The starting design is a nanobody modelled against a type II toxin-antitoxin system RelE/ParE family toxin from Hyphomicrobiales. Its CDR3 pairs with the target's N-terminal strand, while CDR1, CDR2 and the framework cover a neighbouring helix. All structures and binding effects here are computed, not measured.

Target sequence: MNIRFSNAARRGLKAMPAKDQAAMVAKLIRYTDNGEGDVVKLTDQPGYRLRHGNSRAVFELIDGIYVIKVAHRREVYR

Starting design: QVQLVESGGGSVQAGGSLRLSCAASGTLDDNYIVGWFRQAPGKEREGVAALFLRAGAPYYADSVKGRFTVSLDNAKNTVYLQMNSLKPEDTALYYCAAYEIRDTSDELEIGYGYWGQGTQVTVSA

A model of the two together, with the target as the first chain:
């Protein structure tokens, strides 16, 4: 039930205002607890996307949550 | 390790207010996030609010935004959830949980939660 962040995800998270950082982390914690959240499974790549406002967290479920990327919705496309 | 005890639950009519307390036995330094969760009978547990202790940055679920306020009293090592304008759908067993942030120059991890046993809130119409 740990939440770990890649270097890119850590940088993306830290670039947000503090309140949005808190919200994103809180939403990730909530999702690990009960699957609650604005989360969709990605169709053209592995993983999931959680939304907070105009920001997105892309993550995989590997021994908990591994967050690959945190970015603005326009920058989250691969 | 942190042990948490919730208190302040009770019965109240719709429109009323209650303040829940989450008292910690260990120090809740600024490397912790304290979350409030609730579970109504027959439903899954849901996240309600959280407080990043480092920045004092709160988070609220949409269903409680504007009605609930989370805060910290450092002197009492206690996190509060002020619940105003209560509705029958707020009826639930409320839990607090504490999560340690491990944040280094090249690593960020949120650890396992330490949970209290819960306090009951009942809101009658």
């Amino acid at each position: 039930m740990n939440i770990r962040f890649s270097n890119a995800a850590r940088r993306g998270l830290k670039a947000m205002p503090a309140k949005d950082q808190a919200a994103m982390v809180a939403k990730l914690i909530r999702y690990t607890d009960n699957g609650e959240g604005d989360v969709v499974k990605l169709t053209d790549q592995p993983g999931y996307r959680l939304r907070h406002g105009n920001s997105r967290a892309v993550f995989e479920l590997i021994d908990g949550i591994y967050v690959i990327k945190v970015a603005h919705r326009r920058e989250v496309y691969r | 390790q942190v042990q948490l005890v919730e208190s302040g639950g009770g019965s109240v009519q719709a429109g009323g207010s209650l303040r829940l307390s989450c008292a910690a036995s260990g120090t809740l330094d600024d490397n912790y996030i304290v979350g409030w969760f609730r579970q109504a009978p027959g439903k899954e547990r849901e996240g309600v609010a959280a407080l990043f202790l480092r920045a004092g940055a709160p988070y609220y679920a949409d269903s409680v935004k504007g009605r609930f306020t989370v805060s910290l009293d450092n002197a009492k090592n206690t996190v509060y959830l002020q619940m105003n304008s209560l509705k029958p759908e707020d009826t639930a067993l409320y839990y607090c949980a504490a999560y340690e942030i491990r944040d280094t120059s090249d690593e960020l991890e949120i650890g396992y939660g330490y949970w209290g046993q819960g306090t009951q809130v009942t809101v009658s119409a």

Numbering is sequential along each chain, with no antibody scheme. Binder L108 and I110 form backbone hydrogen bonds with target F5 and I3, respectively. Binder I33, Y99 and I110 gather around target I29, and binder F52 rests on target A22 and V25. Salt bridges join binder D103 to target R10 and K14, and binder R45 to target D33. Each candidate mutates the baseline, the best binder so far.

## Candidate 1: I110L

I110L is predicted to bind far worse. Binder I110 nestles among target I3, V25 and I29, whereas the leucine variant has no reliable placement. Both residues are hydrophobic and equally large, so isoleucine's shape and its preference for strands may matter.

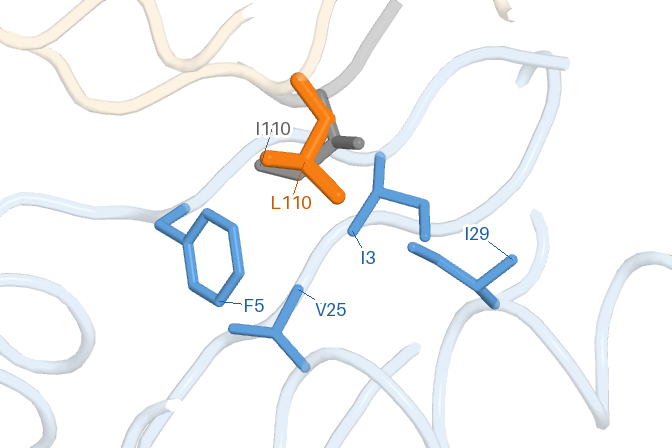
I110L beside target I3, F5, V25 and I29, with the old side chain gray, the new one orange and target residues blue. In every panel, a dashed line is a polar contact in that particular model; the text counts only contacts that most of the models share.

## Candidate 2: Y59H

Y59H comes out ahead in the prediction and becomes the baseline. Histidine keeps tyrosine's contacts with target A23 and A26 but gives up K27. Binder R54 also no longer sits near the similarly charged target K14. The smaller ring may suit this helix face better.

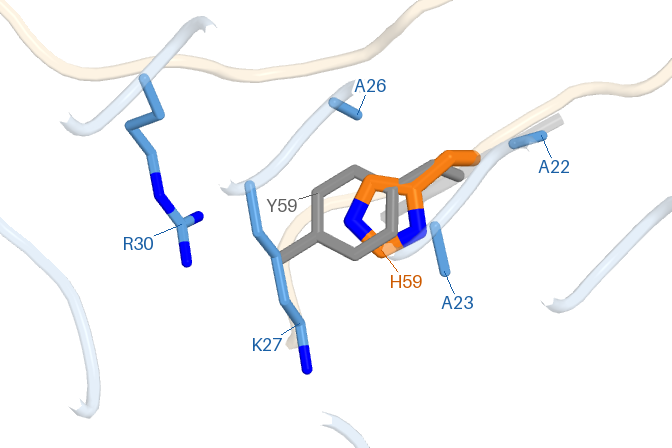
Y59H near target A23, A26 and K27.

## Candidate 3: Y99R, S105A, L108I, E109D

With Y99R, S105A, L108I and E109D, computed binding goes down sharply. No dependable complex emerges. Arginine puts a charge where tyrosine meets hydrophobic target I29, a plausible cost that cannot be separated from the other mutations.

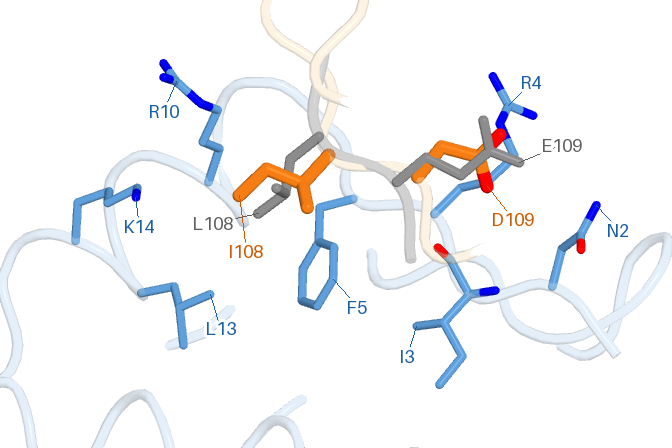
L108I and E109D near target N2, R4, F5 and R10.

## Candidate 4: A50S, F52H, L108H, E109D

Together, A50S, F52H, L108H and E109D are predicted to be very harmful. The binder's position becomes uncertain. Polar histidines may be poor replacements for the hydrophobic side chains covering target A22, V25 and F5, though neither is tested alone.

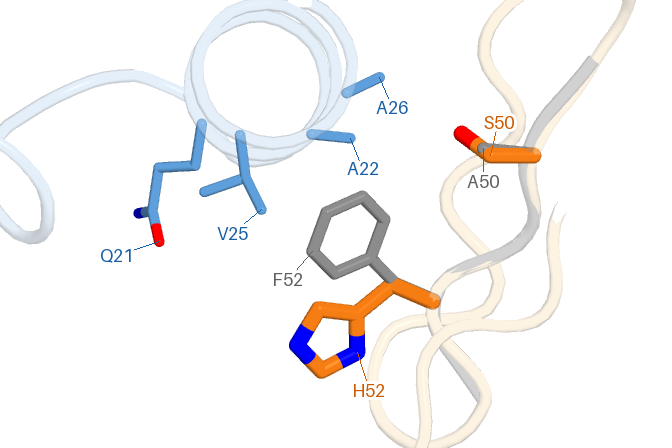
F52H and A50S, overlaid on the baseline's pose, near target A22, V25 and A26.

## Candidate 5: L108E

The predicted effect of L108E is strongly negative. Glutamate retains the backbone bond to target F5 and contact with F5 and R10. Despite new contacts along the helix, binder I110 loses target I3 and V25, and binder D103 loses its bridge to target K14. A charge beside the phenyl ring may unsettle CDR3.

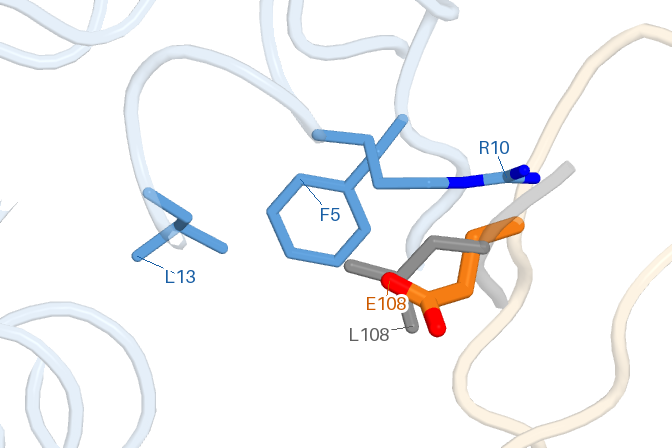
L108E beside target F5, R10 and L13.

## Candidate 6: Y99L

Y99L comes out far behind in the prediction. Leucine still reaches target I29, but binder I110 loses that residue and binder W115 loses target D33. The larger aromatic side chain probably helps position the surrounding interface.

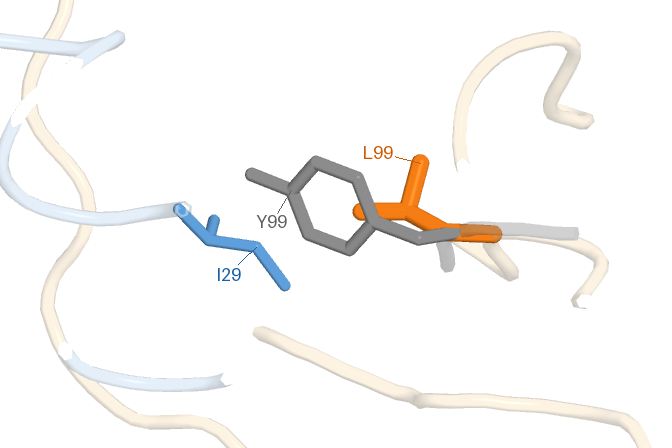
Y99L beside target I29.

## Candidate 7: D106N, L108V, G111T, Y112F

The candidate carrying D106N, L108V, G111T and Y112F is predicted to bind much worse. Its docking is too uncertain to reveal new contacts. Valine may be too short to replace leucine against target F5 and R10, but any of the mutations could contribute.

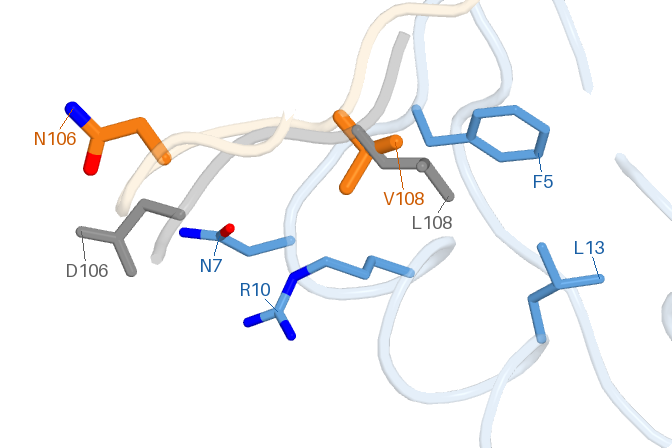
L108V and D106N near target F5, N7 and R10.

## Candidate 8: S105A, E109K

S105A and E109K leave computed binding about level, and the baseline stays. Binder A105 gains a backbone hydrogen bond to target R10. Binder K109 lies against target N2 and R4 without glutamate's hydrogen bond to N2. The tolerated charge reversal suggests that position 109 need not be acidic.

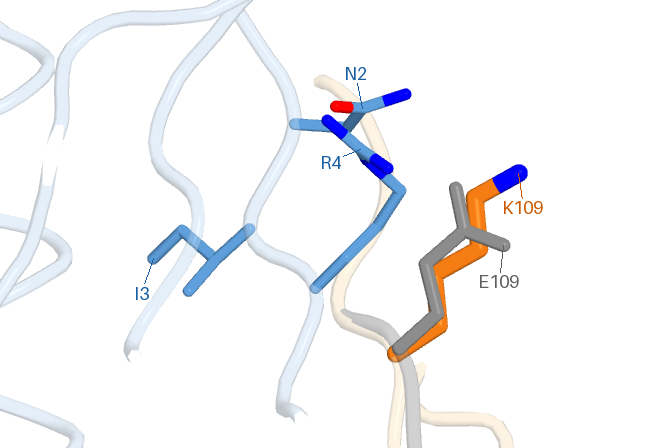
E109K beside target N2, I3 and R4.

## Candidate 9: I110T

I110T is predicted to be severely harmful. No convincing bound arrangement remains. Threonine keeps isoleucine's beta branch but is smaller and polar, so branching alone seems insufficient among target I3, V25 and I29.

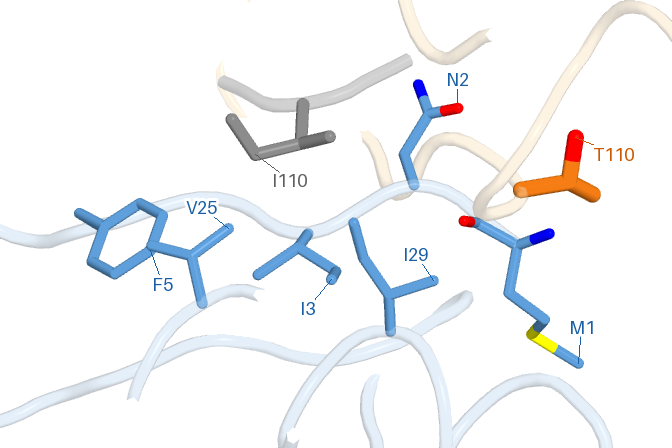
I110T, overlaid on the baseline's pose, near target I3, V25 and I29.

## Candidate 10: D106N

D106N is predicted to be harmless but brings no gain and is not kept. Aspartate only grazes target N7, and asparagine grazes N7 and R10. The charge seems to matter little at this edge.

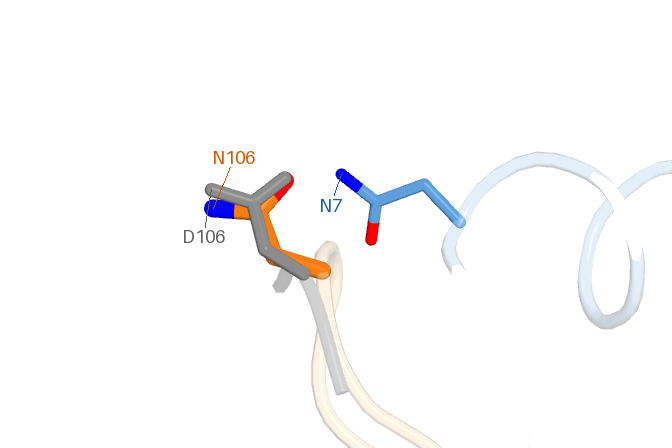
D106N beside target N7.

## Candidate 11: F52S, S105L, D106I, I110L

Computed binding goes far down with F52S, S105L, D106I and I110L. The binder cannot be placed reliably. I110L alone already causes a large predicted loss, and removing the binder's ring from target A22 and V25 may add to it.

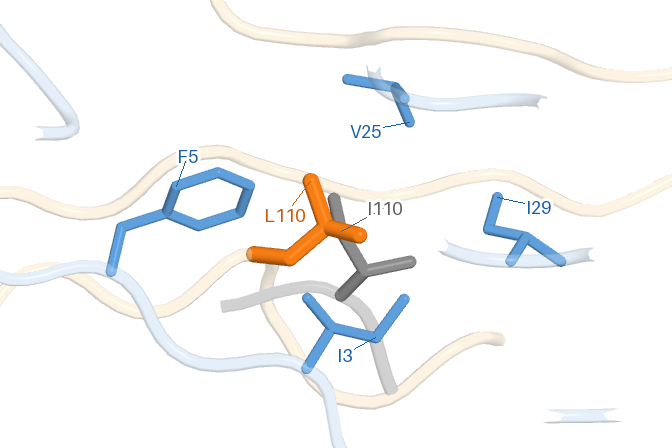
I110L near target I3, F5, V25 and I29.

## Candidate 12: I33F, E109L

I33F with E109L comes out behind in the prediction. Binder F33 adds target V25 and A26 to the existing I29 contact, while binder F52 loses V25, suggesting crowding. Binder L109 lacks the hydrogen bond to target N2, and binder R54 again approaches target K14. Neither mutation is isolated.

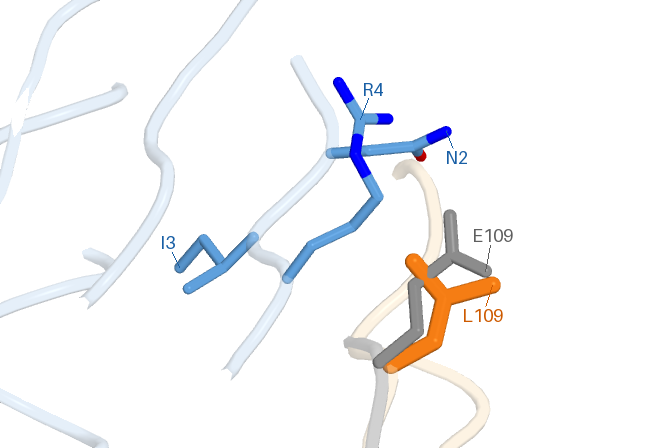
E109L beside target N2, I3 and R4.

## Candidate 13: S105H, Y112Q

S105H and Y112Q have a positive predicted effect, and both enter the baseline. Histidine, like serine, only brushes target R10. Glutamine trades tyrosine's contact with target M1 for a backbone hydrogen bond to target N2. This may secure the strand's end, although the gain belongs to the pair.

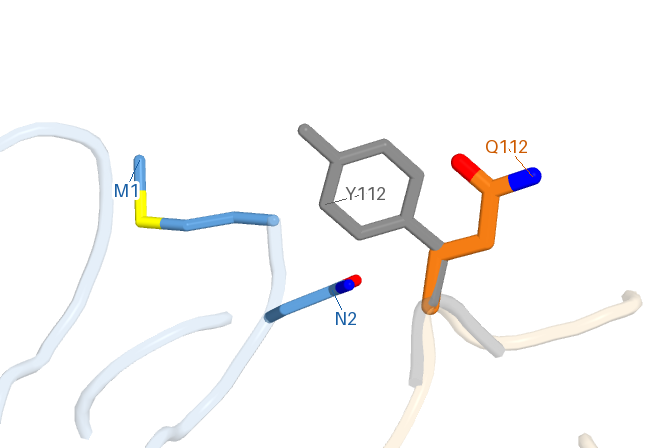
Y112Q beside target M1 and N2.

## Candidate 14: H59Y, Q112F

With H59Y and Q112F, the design is predicted to bind worse. Tyrosine regains target K27, while phenylalanine leans on target M1 and N2 and keeps the backbone bond. These added contacts do not explain the loss, though it agrees with the earlier preference for binder H59.

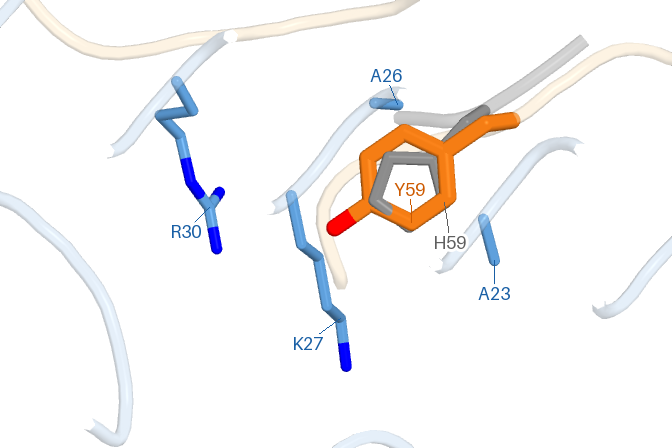
H59Y near target A23, A26 and K27.

## Candidate 15: A50M, L108I, I110M, G111L

A50M, L108I, I110M and G111L come out far behind in the prediction. The modelled complex is unreliable. Flexible methionine may fit poorly where isoleucine meets target I3, V25 and I29, consistent with other replacements there, but the accompanying mutations could also matter.

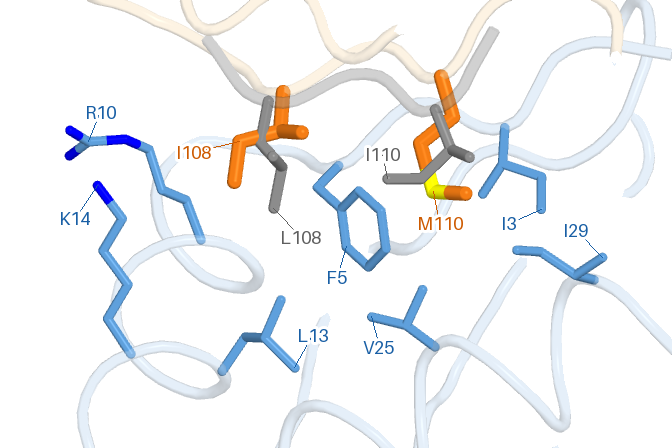
I110M and L108I near target I3, F5, R10, V25 and I29.

## Candidate 16: A57V, D106T, L108I, E109I

Computed binding goes up with A57V, D106T, L108I and E109I, which all join the baseline. Binder V57 settles against target A22, which alanine hardly reaches. Binder T106 turns a packing contact with target N7 into a hydrogen bond between backbones. Binder I108 preserves leucine's contacts, and binder I109 keeps target R4 but loses N2. Binder D103 also gains packing against target R10.

All the new residues are beta-branched, which in CDR3 may favor an extended backbone along the target strand. No single mutation can take the credit.

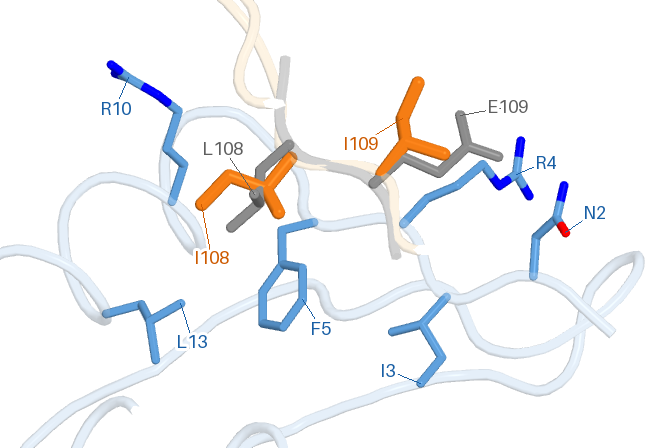
L108I and E109I near target N2, R4, F5 and R10.

## Candidate 17: R54A, P58T

The predicted effect of R54A and P58T is neutral, so neither is retained. Neither position holds a consistent target contact before or after, which probably explains the tolerance.

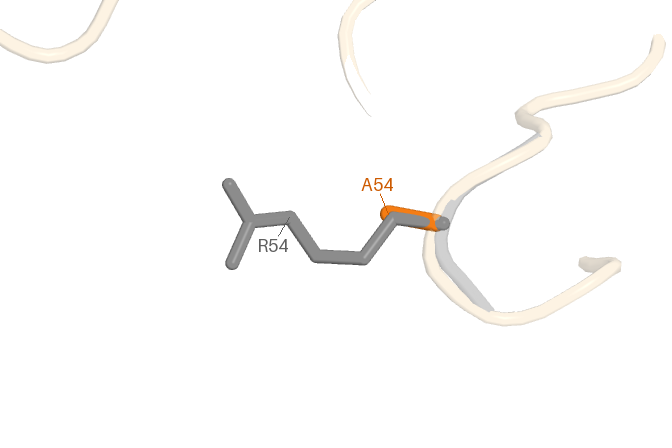
R54A, with no target residue close enough to draw.

## Candidate 18: D30S, G111T

D30S with G111T comes out about even in the prediction, leaving the baseline unchanged. Binder position 30 still has no stable contact, and position 111 only skims the target's N-terminus. Binder Q112 gains a hydrogen bond to the backbone of target M1 while binder I110 loses packing against target I3, changes that may offset each other.

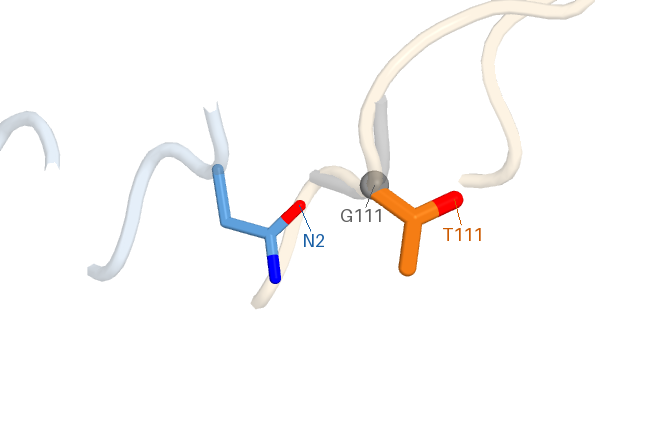
G111T beside target N2.

## Candidate 19: I33N, Y99L, I110N, G111E

I33N, Y99L, I110N and G111E are predicted to be highly harmful together. No trustworthy pose results. The binder's cluster around target I29 becomes smaller and more polar, probably weakening its packing, and Y99L already carries a large predicted cost alone.

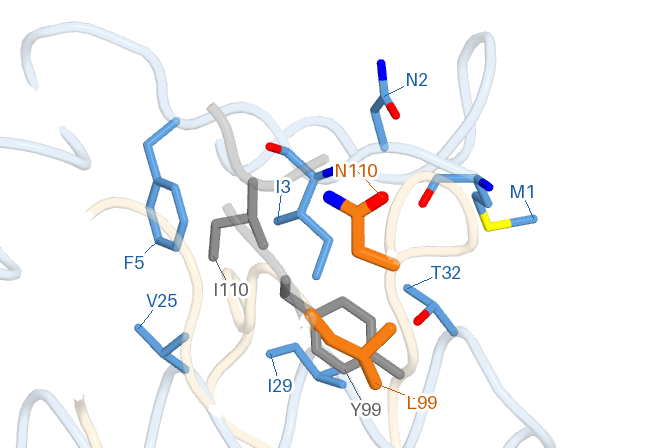
I110N and Y99L, overlaid on the baseline's pose, near target I3, V25 and I29.

## The final design

Candidate 16 is the best overall, with a confidently modelled interface and far better predicted binding than the start. It carries A57V, Y59H, S105H, D106T, L108I, E109I and Y112Q.

Final sequence: QVQLVESGGGSVQAGGSLRLSCAASGTLDDNYIVGWFRQAPGKEREGVAALFLRAGVPHYADSVKGRFTVSLDNAKNTVYLQMNSLKPEDTALYYCAAYEIRDTHTEIIIGQGYWGQGTQVTVSA

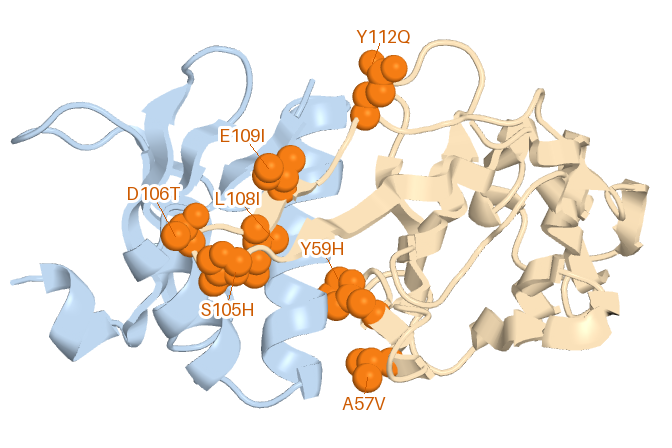
The final complex, with the target pale blue, the binder pale orange and side chains that differ from the start as orange spheres.

## What the target favors

The predictions favor a CDR3 that follows the target strand, with binder T106, I108, I110 and Q112 making backbone hydrogen bonds to target N7, F5, I3 and N2. The hydrophobic centre prefers isoleucine at binder 110, against target I3, F5, V25 and I29, supported by binder Y99 and I33. Leucine or isoleucine suits binder 108.

Along the helix, the favored design places binder F52, V57 and H59 over an alanine-rich face. It keeps the salt bridges from binder D103 and R45, and binder F37 and W115 against target D33, although these positions go untested. Binder 105, 106 and 109 accept more varied chemistry.

The predictions argue against replacing binder I110, even with leucine, shrinking Y99 to leucine, or putting an acid at 108. Polar replacements in the hydrophobic patch and extra bulk at binder 33 also look unfavorable, though that evidence comes mostly from combined mutations.